# Side-chain substitutions in a minibinder against a Gordonia SseB N-terminal domain protein

An arginine projects from a helix at one side of the target site, offering a charged tip for salt bridges and a long stem for packing. Beside it lie an exposed strand edge and a patch of leucines and valines. The target is an SseB protein N-terminal domain-containing protein from Gordonia, possibly one domain of it, and the binder is a 66-residue minibinder.

Target sequence: MTTYVDEVRAYLSGFGDPPRLYDALRDVTLVIPLDLHGRLFTLVEAGIPWMLAFTTSERLREFAELTDRDLNEVRYLDVPGHSLIDRVLDQAREPTGLVVDPASPSTMTFPPSRELTPHCYYDDEGEVVR

Starting design: MYLVKVKSSPEQVAKREAILKEIAGDDLAYHREPDYTIIAAFYEEEQAKEAAKRLGAKKIEVQDLN

Computed backbone of the complex, before any changes:
């Protein structure tokens, strides 16, 4: 079993295997930031919510600096990828995607598709399936 | 998610982490501050209630996606 970082590197180099990347995503421990009120960080882009996650606390720190956020007010949880996917994203009120290591050379975007969240996704026509 | 926050000591940490793993299993999500405060997240309210009771935490915070 290769690590998430290895699968991302392979994908970005043109040798990736999407099923292996999703398997690796489920096995990785993700750093998930909480805002000052204890809520999960999300962004809305093109009408779709996207959750932000990080492979290391260093990646989170780098992102916070780039976006001028106060690190002293940023708390985080270490969450297994399968738990984040199955317990949070797949049970969200609306299809929610995932961006890992945003604003970095290793950024990877996982759209809210059947492959990511089979019980809460957008189908090929853009309709919500729940 | 339901958050349980409890201040700990170096002597208490290993036992408390074991309790959290017993309650949450493979879904355990938590963070330990340098001062040994533990923040643990649970996906079921009953798990968070059990954790709060066993660790002596006074309240449970509810955390949702925006």
């Amino acid at each position: 079993m290769t690590t998430y970082v290895d699968e991302v590197r392979a994908y970005l180099s043109g040798f990736g295997d999407p099923p292996r990347l999703y398997d690796a995503l489920r096995d990785v421990t993700l750093v998930i930031p909480l805002d000052l009120h204890g809520r999960l960080f999300t962004l809305v882009e093109a009408g779709i919510p996207w959750m932000l996650a990080f492979t290391t606390s260093e990646r989170l720190r780098e992102f916070a600096e780039l976006t001028d956020r106060d690190l002293n007010e940023v708390r985080y949880l270490d969450v297994p990828g399968h738990s984040l996917i199955d317990r949070v994203l797949d049970q969200a009120r609306e299809p929610t995607g995932l961006v890992v290591d945003p604003a970095s050379p290793s950024t990877m975007t996982f759209p809210p598709s059947r492959e990511l969240t089979p019980h809460c996704y957008y189908d090929d026509e853009g309709e919500v399936v729940r | 998610m339901y958050l349980v926050k409890v201040k700990s000591s170096p002597e208490q940490v290993a036992k408390r982490e074991a309790i959290l793993k017993e309650i949450a299993g493979d879904d355990l999500a938590y963070h330990r501050e340098p001062d040994y405060t533990i923040i643990a997240a649970f996906y079921e309210e009953e798990q968070a209630k059990e954790a709060a009771k066993r660790l002596g935490a006074k309240k449970i915070e509810v955390q949702d996606l925006n």

All structures and outcomes described here are computed predictions, not experimental measurements.

Initially, binder Y30 pairs backbone to backbone with target D78. Binder D27, Y43 and E44 surround the arginine, R87, while binder M1, A41 and L65 meet the hydrophobic patch. Each step is compared with the working design, the best so far.

## Step 1: L28V/Y43L

Applied to the starting design, L28V/Y43L is predicted to disfavor binding. Beforehand, binder loop residue L28 only grazes target D78 and P80, whereas Y43 rests against target S83, R87 and V88. The variant cannot be placed reliably. Leucine may cover the helix less well than a ring, but the two effects are not separated.

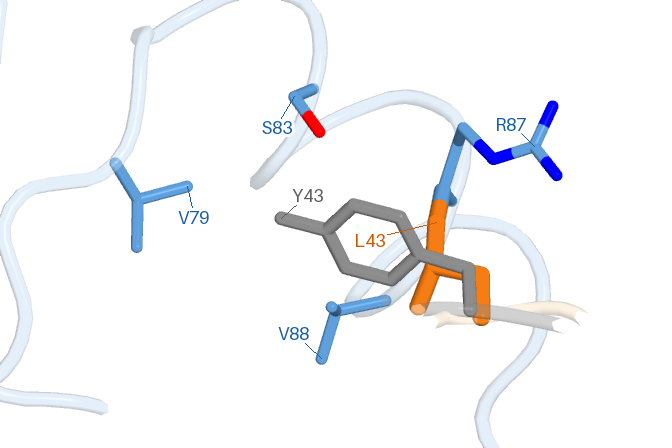
Binder Y43L, with the old side chain in gray, the new one in orange and target V79, S83, R87 and V88 in blue. Only one of the repeated predictions is pictured each time, with dashes for its possible hydrogen bonds; the text follows the consensus of the predictions, so the two can differ.

## Step 2: D27Y

D27Y makes predicted binding weaker. The binder's loop aspartate hydrogen-bonds to target S83 and forms a salt bridge with R87. No dependable structure emerges for the tyrosine variant, but lost charge and added bulk are both reasonable explanations. The starting design is retained.

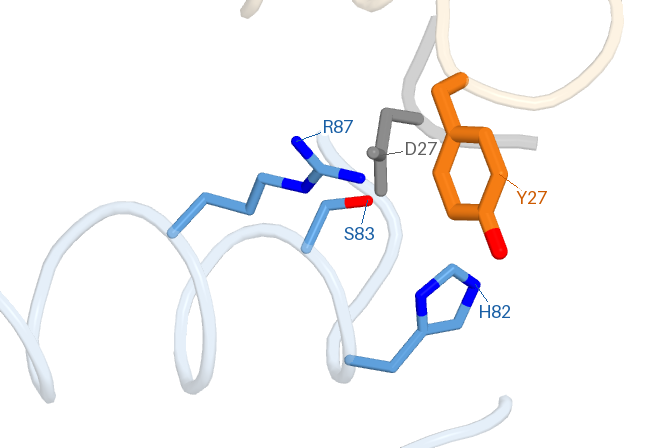
Binder D27Y beside target H82, S83 and R87.

## Step 3: I39W/Y43F

With I39W/Y43F, the binder is expected to bind more tightly, and the pair enters the working design. On the binder's third strand, I39 scarcely reaches target R75 and L77, while the larger tryptophan lies against R75. F43 keeps the tyrosine's contacts with target S83, R87 and V88, suggesting that the hydroxyl is dispensable. Binder H31 also gains contact with target L77. An indole is a good partner for arginine, although either substitution could contribute.

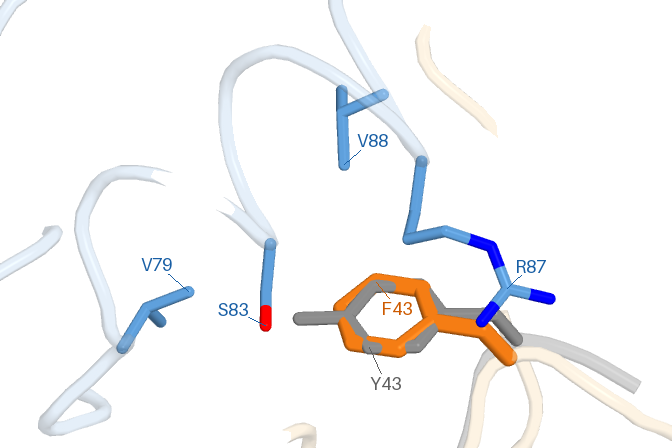
Binder Y43F with target V79, S83, R87 and V88.

## Step 4: A29V/E44K

According to the model, A29V/E44K probably impairs recognition of the target severely. In the working design's loops, A29 sits against target V79 and E44 forms a salt bridge with target R87. Lysine could repel that arginine, and valine could crowd a close contact, but the variant's placement is too uncertain to tell.

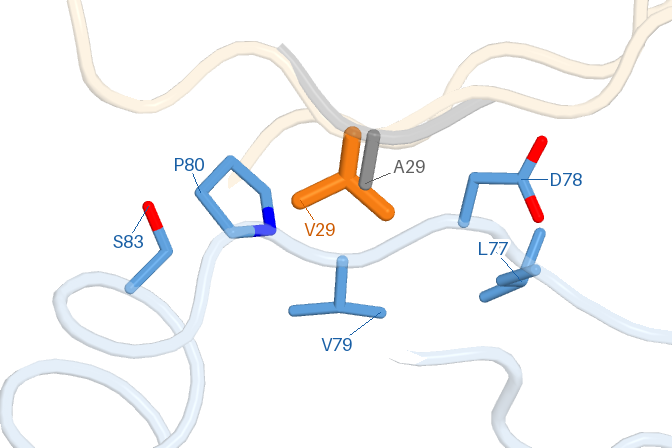
Binder A29V near target L77, D78, V79, P80 and S83.

## Step 5: D26S/D27Q

When D26S/D27Q is present, the binder's hold is predicted to loosen. Binder D26 hydrogen-bonds to target H82 through its backbone, which serine could also do. Glutamine, however, cannot reproduce the salt bridge from D27 to target R87. Lost charge would fit step 2 as well, though there is no reliable complex to inspect.

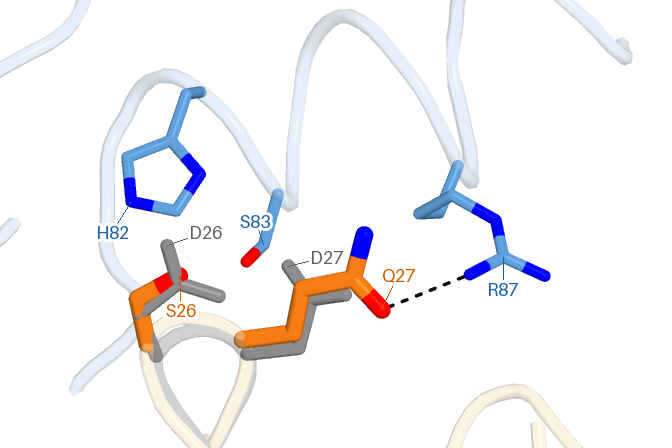
Binder D26S/D27Q beside target H82, S83 and R87.

## Step 6: D27A/F43L

With D27A/F43L in place, the modelled binder plausibly binds much worse. Alanine removes the carboxylate that engages target S83 and R87, and leucine replaces the ring covering those residues and V88. The variant has no well-defined position on the target, perhaps because two supports on one helix are altered together.

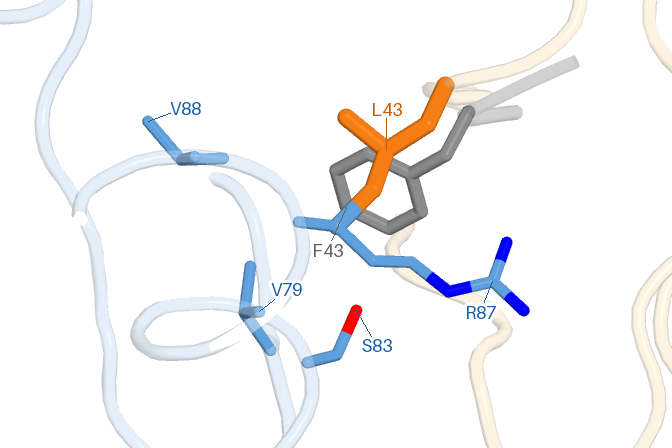
Binder F43L with target V79, S83, R87 and V88.

## Step 7: H31Y/D64E

Applied to the working design, H31Y/D64E strongly disfavors predicted binding. H31, on the binder's second strand, lies against target Y76 and L77, while loop residue D64 only brushes target R39 and R93. Tyrosine may be too large beside the paired strands, but without a trustworthy structure neither substitution can be singled out.

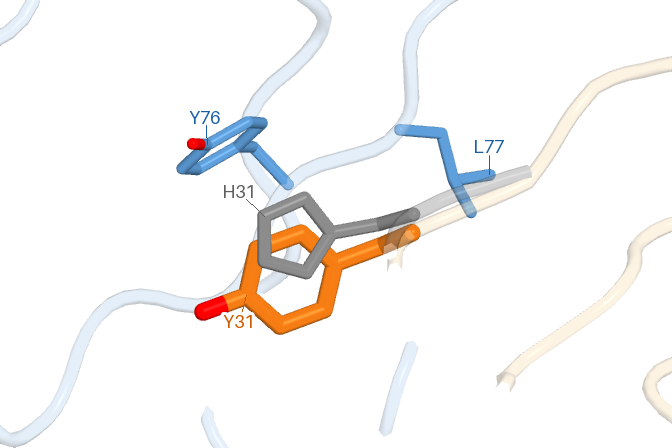
Binder H31Y next to target Y76 and L77.

## Step 8: W39I/F43L

W39I/F43L makes computed binding much weaker. The binder gives up both the indole against target R75 and the phenyl ring against S83, R87 and V88, and its bound arrangement becomes uncertain. Leucine at position 43 has now accompanied three losses, always alongside another substitution. The working design remains that of step 3.

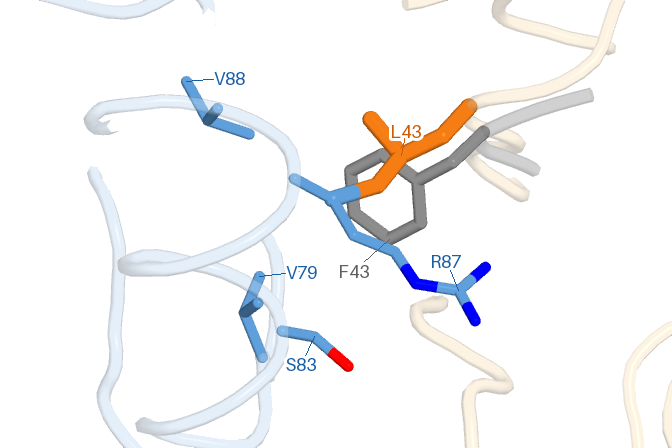
Binder F43L near target V79, S83, R87 and V88.

## Step 9: Q63S

Carrying Q63S, the binder is predicted to bind more tightly, and serine is kept. On the fourth strand, glutamine's packing against target G38 gives way to a hydrogen bond with that residue's backbone. Binder D64 gains a backbone-to-backbone bond with target L40, and binder N66 meets target R39, although binder H31 loses target L77. The shorter side chain may let the binder's tail settle closer.

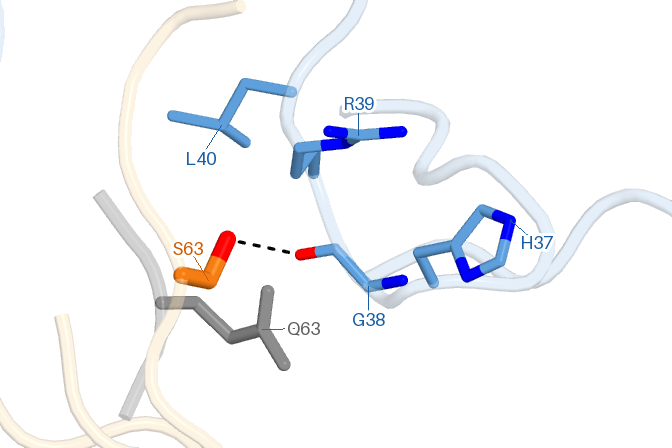
Binder Q63S alongside target H37, G38, R39 and L40.

## Step 10: Y30H/E33M

In the model, Y30H/E33M probably enhances recognition, and both second-strand substitutions are carried forward. H30 preserves the backbone pairing with target D78. E33 has no persistent partner at this stage, and methionine only skims target V74. Binder E61 meanwhile loses a salt bridge with target R75. These contacts do not explain the improvement.

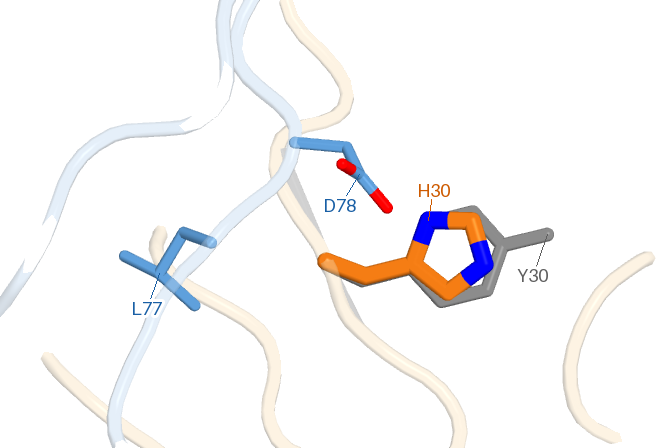
Binder Y30H beside target L77 and D78.

## Step 11: H31N/S63Q

Once H31N/S63Q is introduced, the binder's hold is expected to loosen. N31 stays against target Y76 and adds a hydrogen bond to its backbone, but Q63 trades the bond to target G38 for packing. Binder D64 and N66 lose their backbone bonds with target L40, and binder M1 leaves target L77. Losses along the tail may outweigh the new bond.

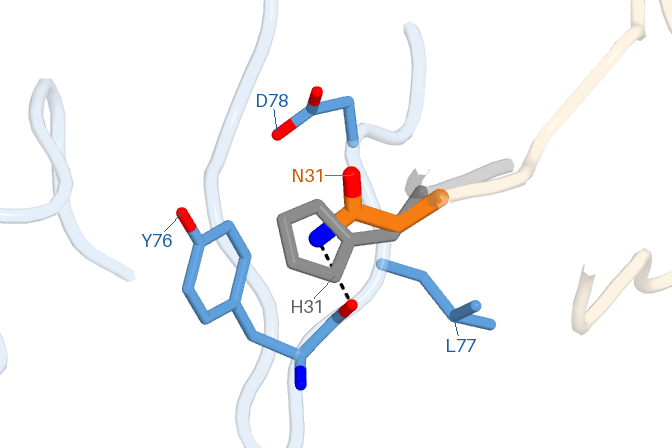
Binder H31N with target Y76, L77 and D78.

## Step 12: L3F/S63Q

With L3F/S63Q in place, the binder plausibly binds far worse in the model. In the working design, first-strand L3 makes only glancing contact with target L77, and S63 bonds to the backbone of target G38. Enlarging both side chains might crowd this region, but the variant yields no credible complex to confirm it.

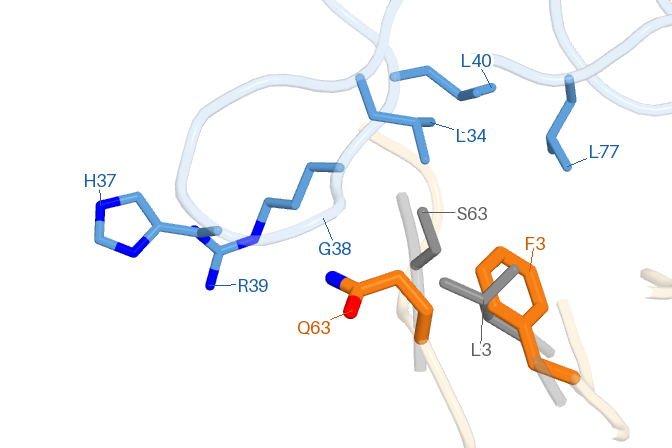
Binder L3F/S63Q among target L34, G38, R39, L40 and L77.

## Step 13: A41L/S63Q

Applied to the working design, A41L/S63Q strongly favors predicted binding, and both are adopted. On the third strand, A41 hardly reaches target L77, whereas leucine contacts both L40 and L77. Q63 lies against target G38 and bonds to the backbone of R39. Binder M1 shifts from target L77 to V88, binder H31 regains target L77, and binder D64 forms a salt bridge with target R93. Binder L65 and N66 lose target V88 and D35, respectively.

Since serine outperforms glutamine in step 9, better filling of the hydrophobic patch by leucine is the likelier explanation, although A41L is not tested alone.

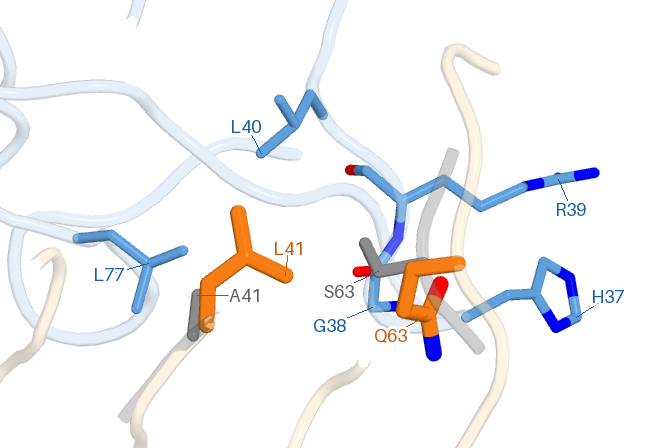
Binder A41L/S63Q with target H37, G38, R39, L40 and L77.

## Step 14: H31N/Y36G

H31N/Y36G makes modelled binding stronger and joins the working design. N31 retains packing with target Y76 and L77 while its amide bonds to the Y76 backbone. Binder position 36, on the third strand, has no lasting target contact before or after. Binder W39 gains target G38, and binder L65 gains target M51. Binder Q63 exchanges its earlier contacts for a bond to the target G38 backbone, and binder D64 loses its bond to target L40. Given the loss in step 11, any benefit of asparagine may depend on its surroundings.

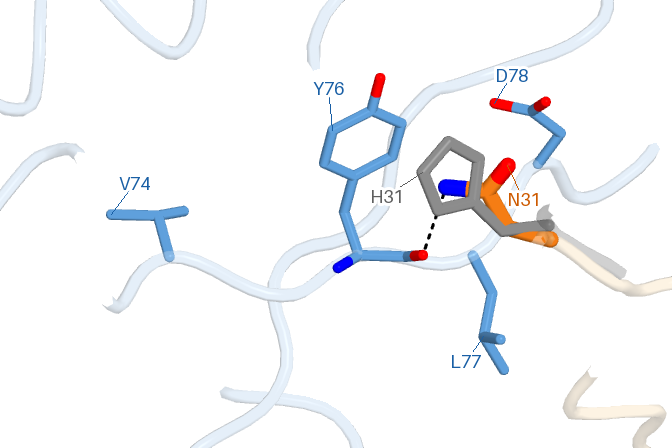
Binder H31N near target V74, Y76, L77 and D78.

## Step 15: W39I

With W39I, the binder is predicted to bind far more loosely. Tryptophan spans target L34, G38 and R75, while isoleucine reaches only L77. This single substitution establishes the value of W39 in the working design, presumably because its broad ring covers surface that a short, branched side chain cannot.

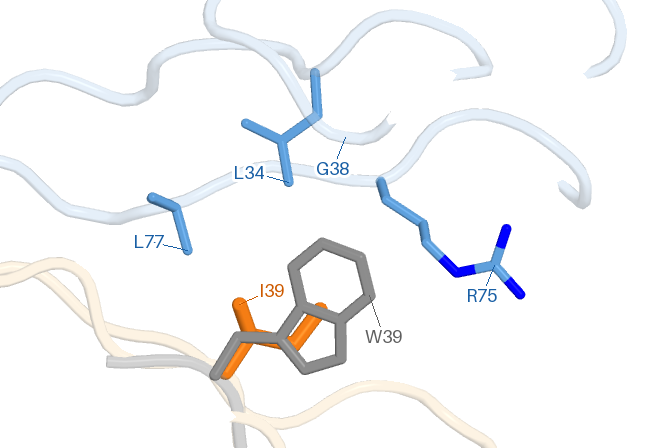
Binder W39I among target L34, G38, R75 and L77.

## Step 16: A29L/L41A

By the model's account, A29L/L41A probably impairs recognition greatly. L29 meets target V79 just as alanine does, but A41 loses target L40 and keeps only marginal contact with L77. Binder M1 also leaves target L40 and V88, and the hydrogen bond from binder N31 moves from target Y76 to D78. An underfilled hydrophobic patch would agree with step 13, though bulk at position 29 may also cost.

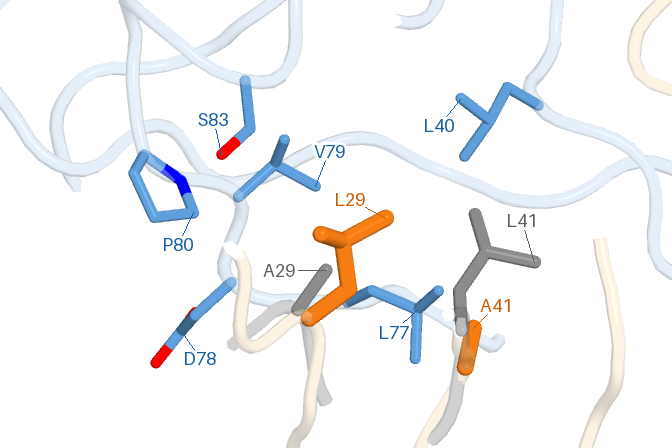
Binder A29L/L41A with target L40, L77, D78 and V79.

## Step 17: L3F/W39I

When L3F/W39I is present, the binder's predicted hold stays about the same, and the pair is not adopted. I39 again contacts only target L77, but F3 rests against target R39, where L3 merely grazes G38. Binder K5 gains bonds to the backbone of target H37 and G38. The bond from binder Q63 moves from target G38 to L40, and binder L65 loses target V88 and T96.

Comparison with step 15 shows L3F offsetting the loss of tryptophan. The two rings may be alternatives for neighboring space, which would also fit step 12, where both are present.

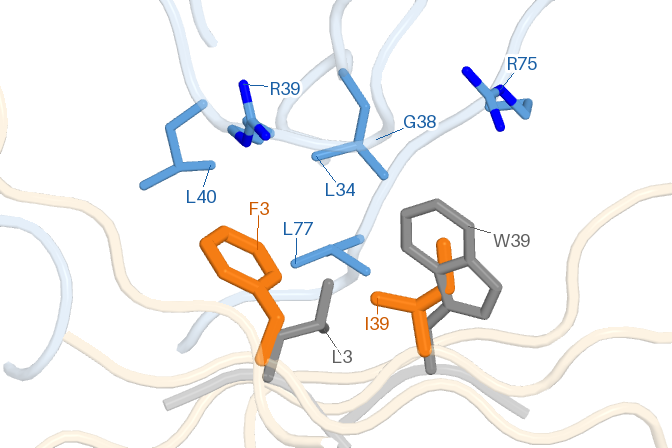
Binder L3F/W39I near target L34, G38, R39, L40, R75 and L77.

## Step 18: W39I/K53R

With W39I/K53R in place, the modelled binder plausibly binds much worse. Contacts with target L34, G38 and R75 again give way to L77 alone. Position 53, on the binder's second helix, has no sustained target contact as lysine or arginine, so it appears to offer no compensation.

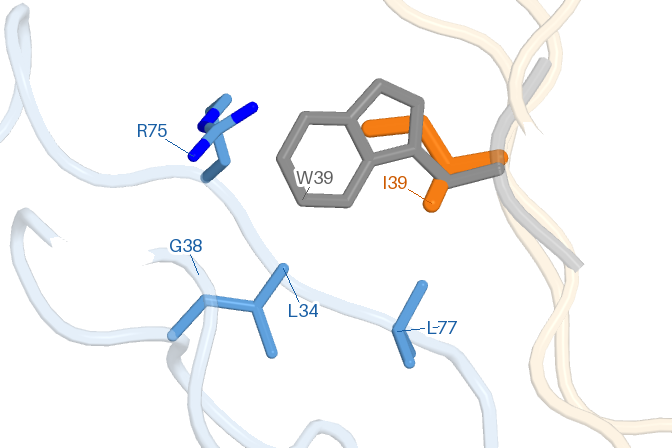
Binder W39I with target L34, G38, R75 and L77.

## The resulting design

The best design is that of step 14, which carries Y30H/H31N/E33M/Y36G/I39W/A41L/Y43F and is predicted to bind far better than the start. Position 63 has returned to glutamine, and the interface is modelled with confidence.

Final design: MYLVKVKSSPEQVAKREAILKEIAGDDLAHNRMPDGTIWALFFEEEQAKEAAKRLGAKKIEVQDLN

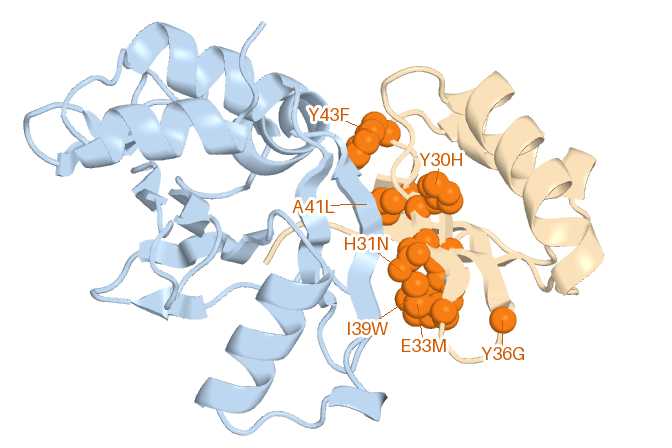
The whole final complex, with the target in pale blue, the binder in pale orange and side chains that differ from the start as orange spheres.

## What the target wants from a binder

The predictions favor substantial hydrophobic side chains along the binder's third strand and the following loop: tryptophan at 39 across target L34, G38 and R75, leucine at 41 against target L40 and L77, and an aromatic ring at 43 over target S83, R87 and V88. Binder M1 and L65 extend this nonpolar surface.

Around it, the favored designs keep acidic residues at 27 and 44 for target R87, and backbone pairing between position 30 and target D78. Compact polar residues suit position 31, beside target Y76. At 63, either serine or glutamine can bond to the target backbone near G38, depending on the surrounding residues.

The predictions argue against replacing binder D27, or shrinking W39 without a compensating ring at position 3. More tentatively, because the evidence comes from paired substitutions, they disfavor alanine at 41, leucine at 43, lysine at 44, larger residues at 29, tyrosine at 31, and F3 together with W39.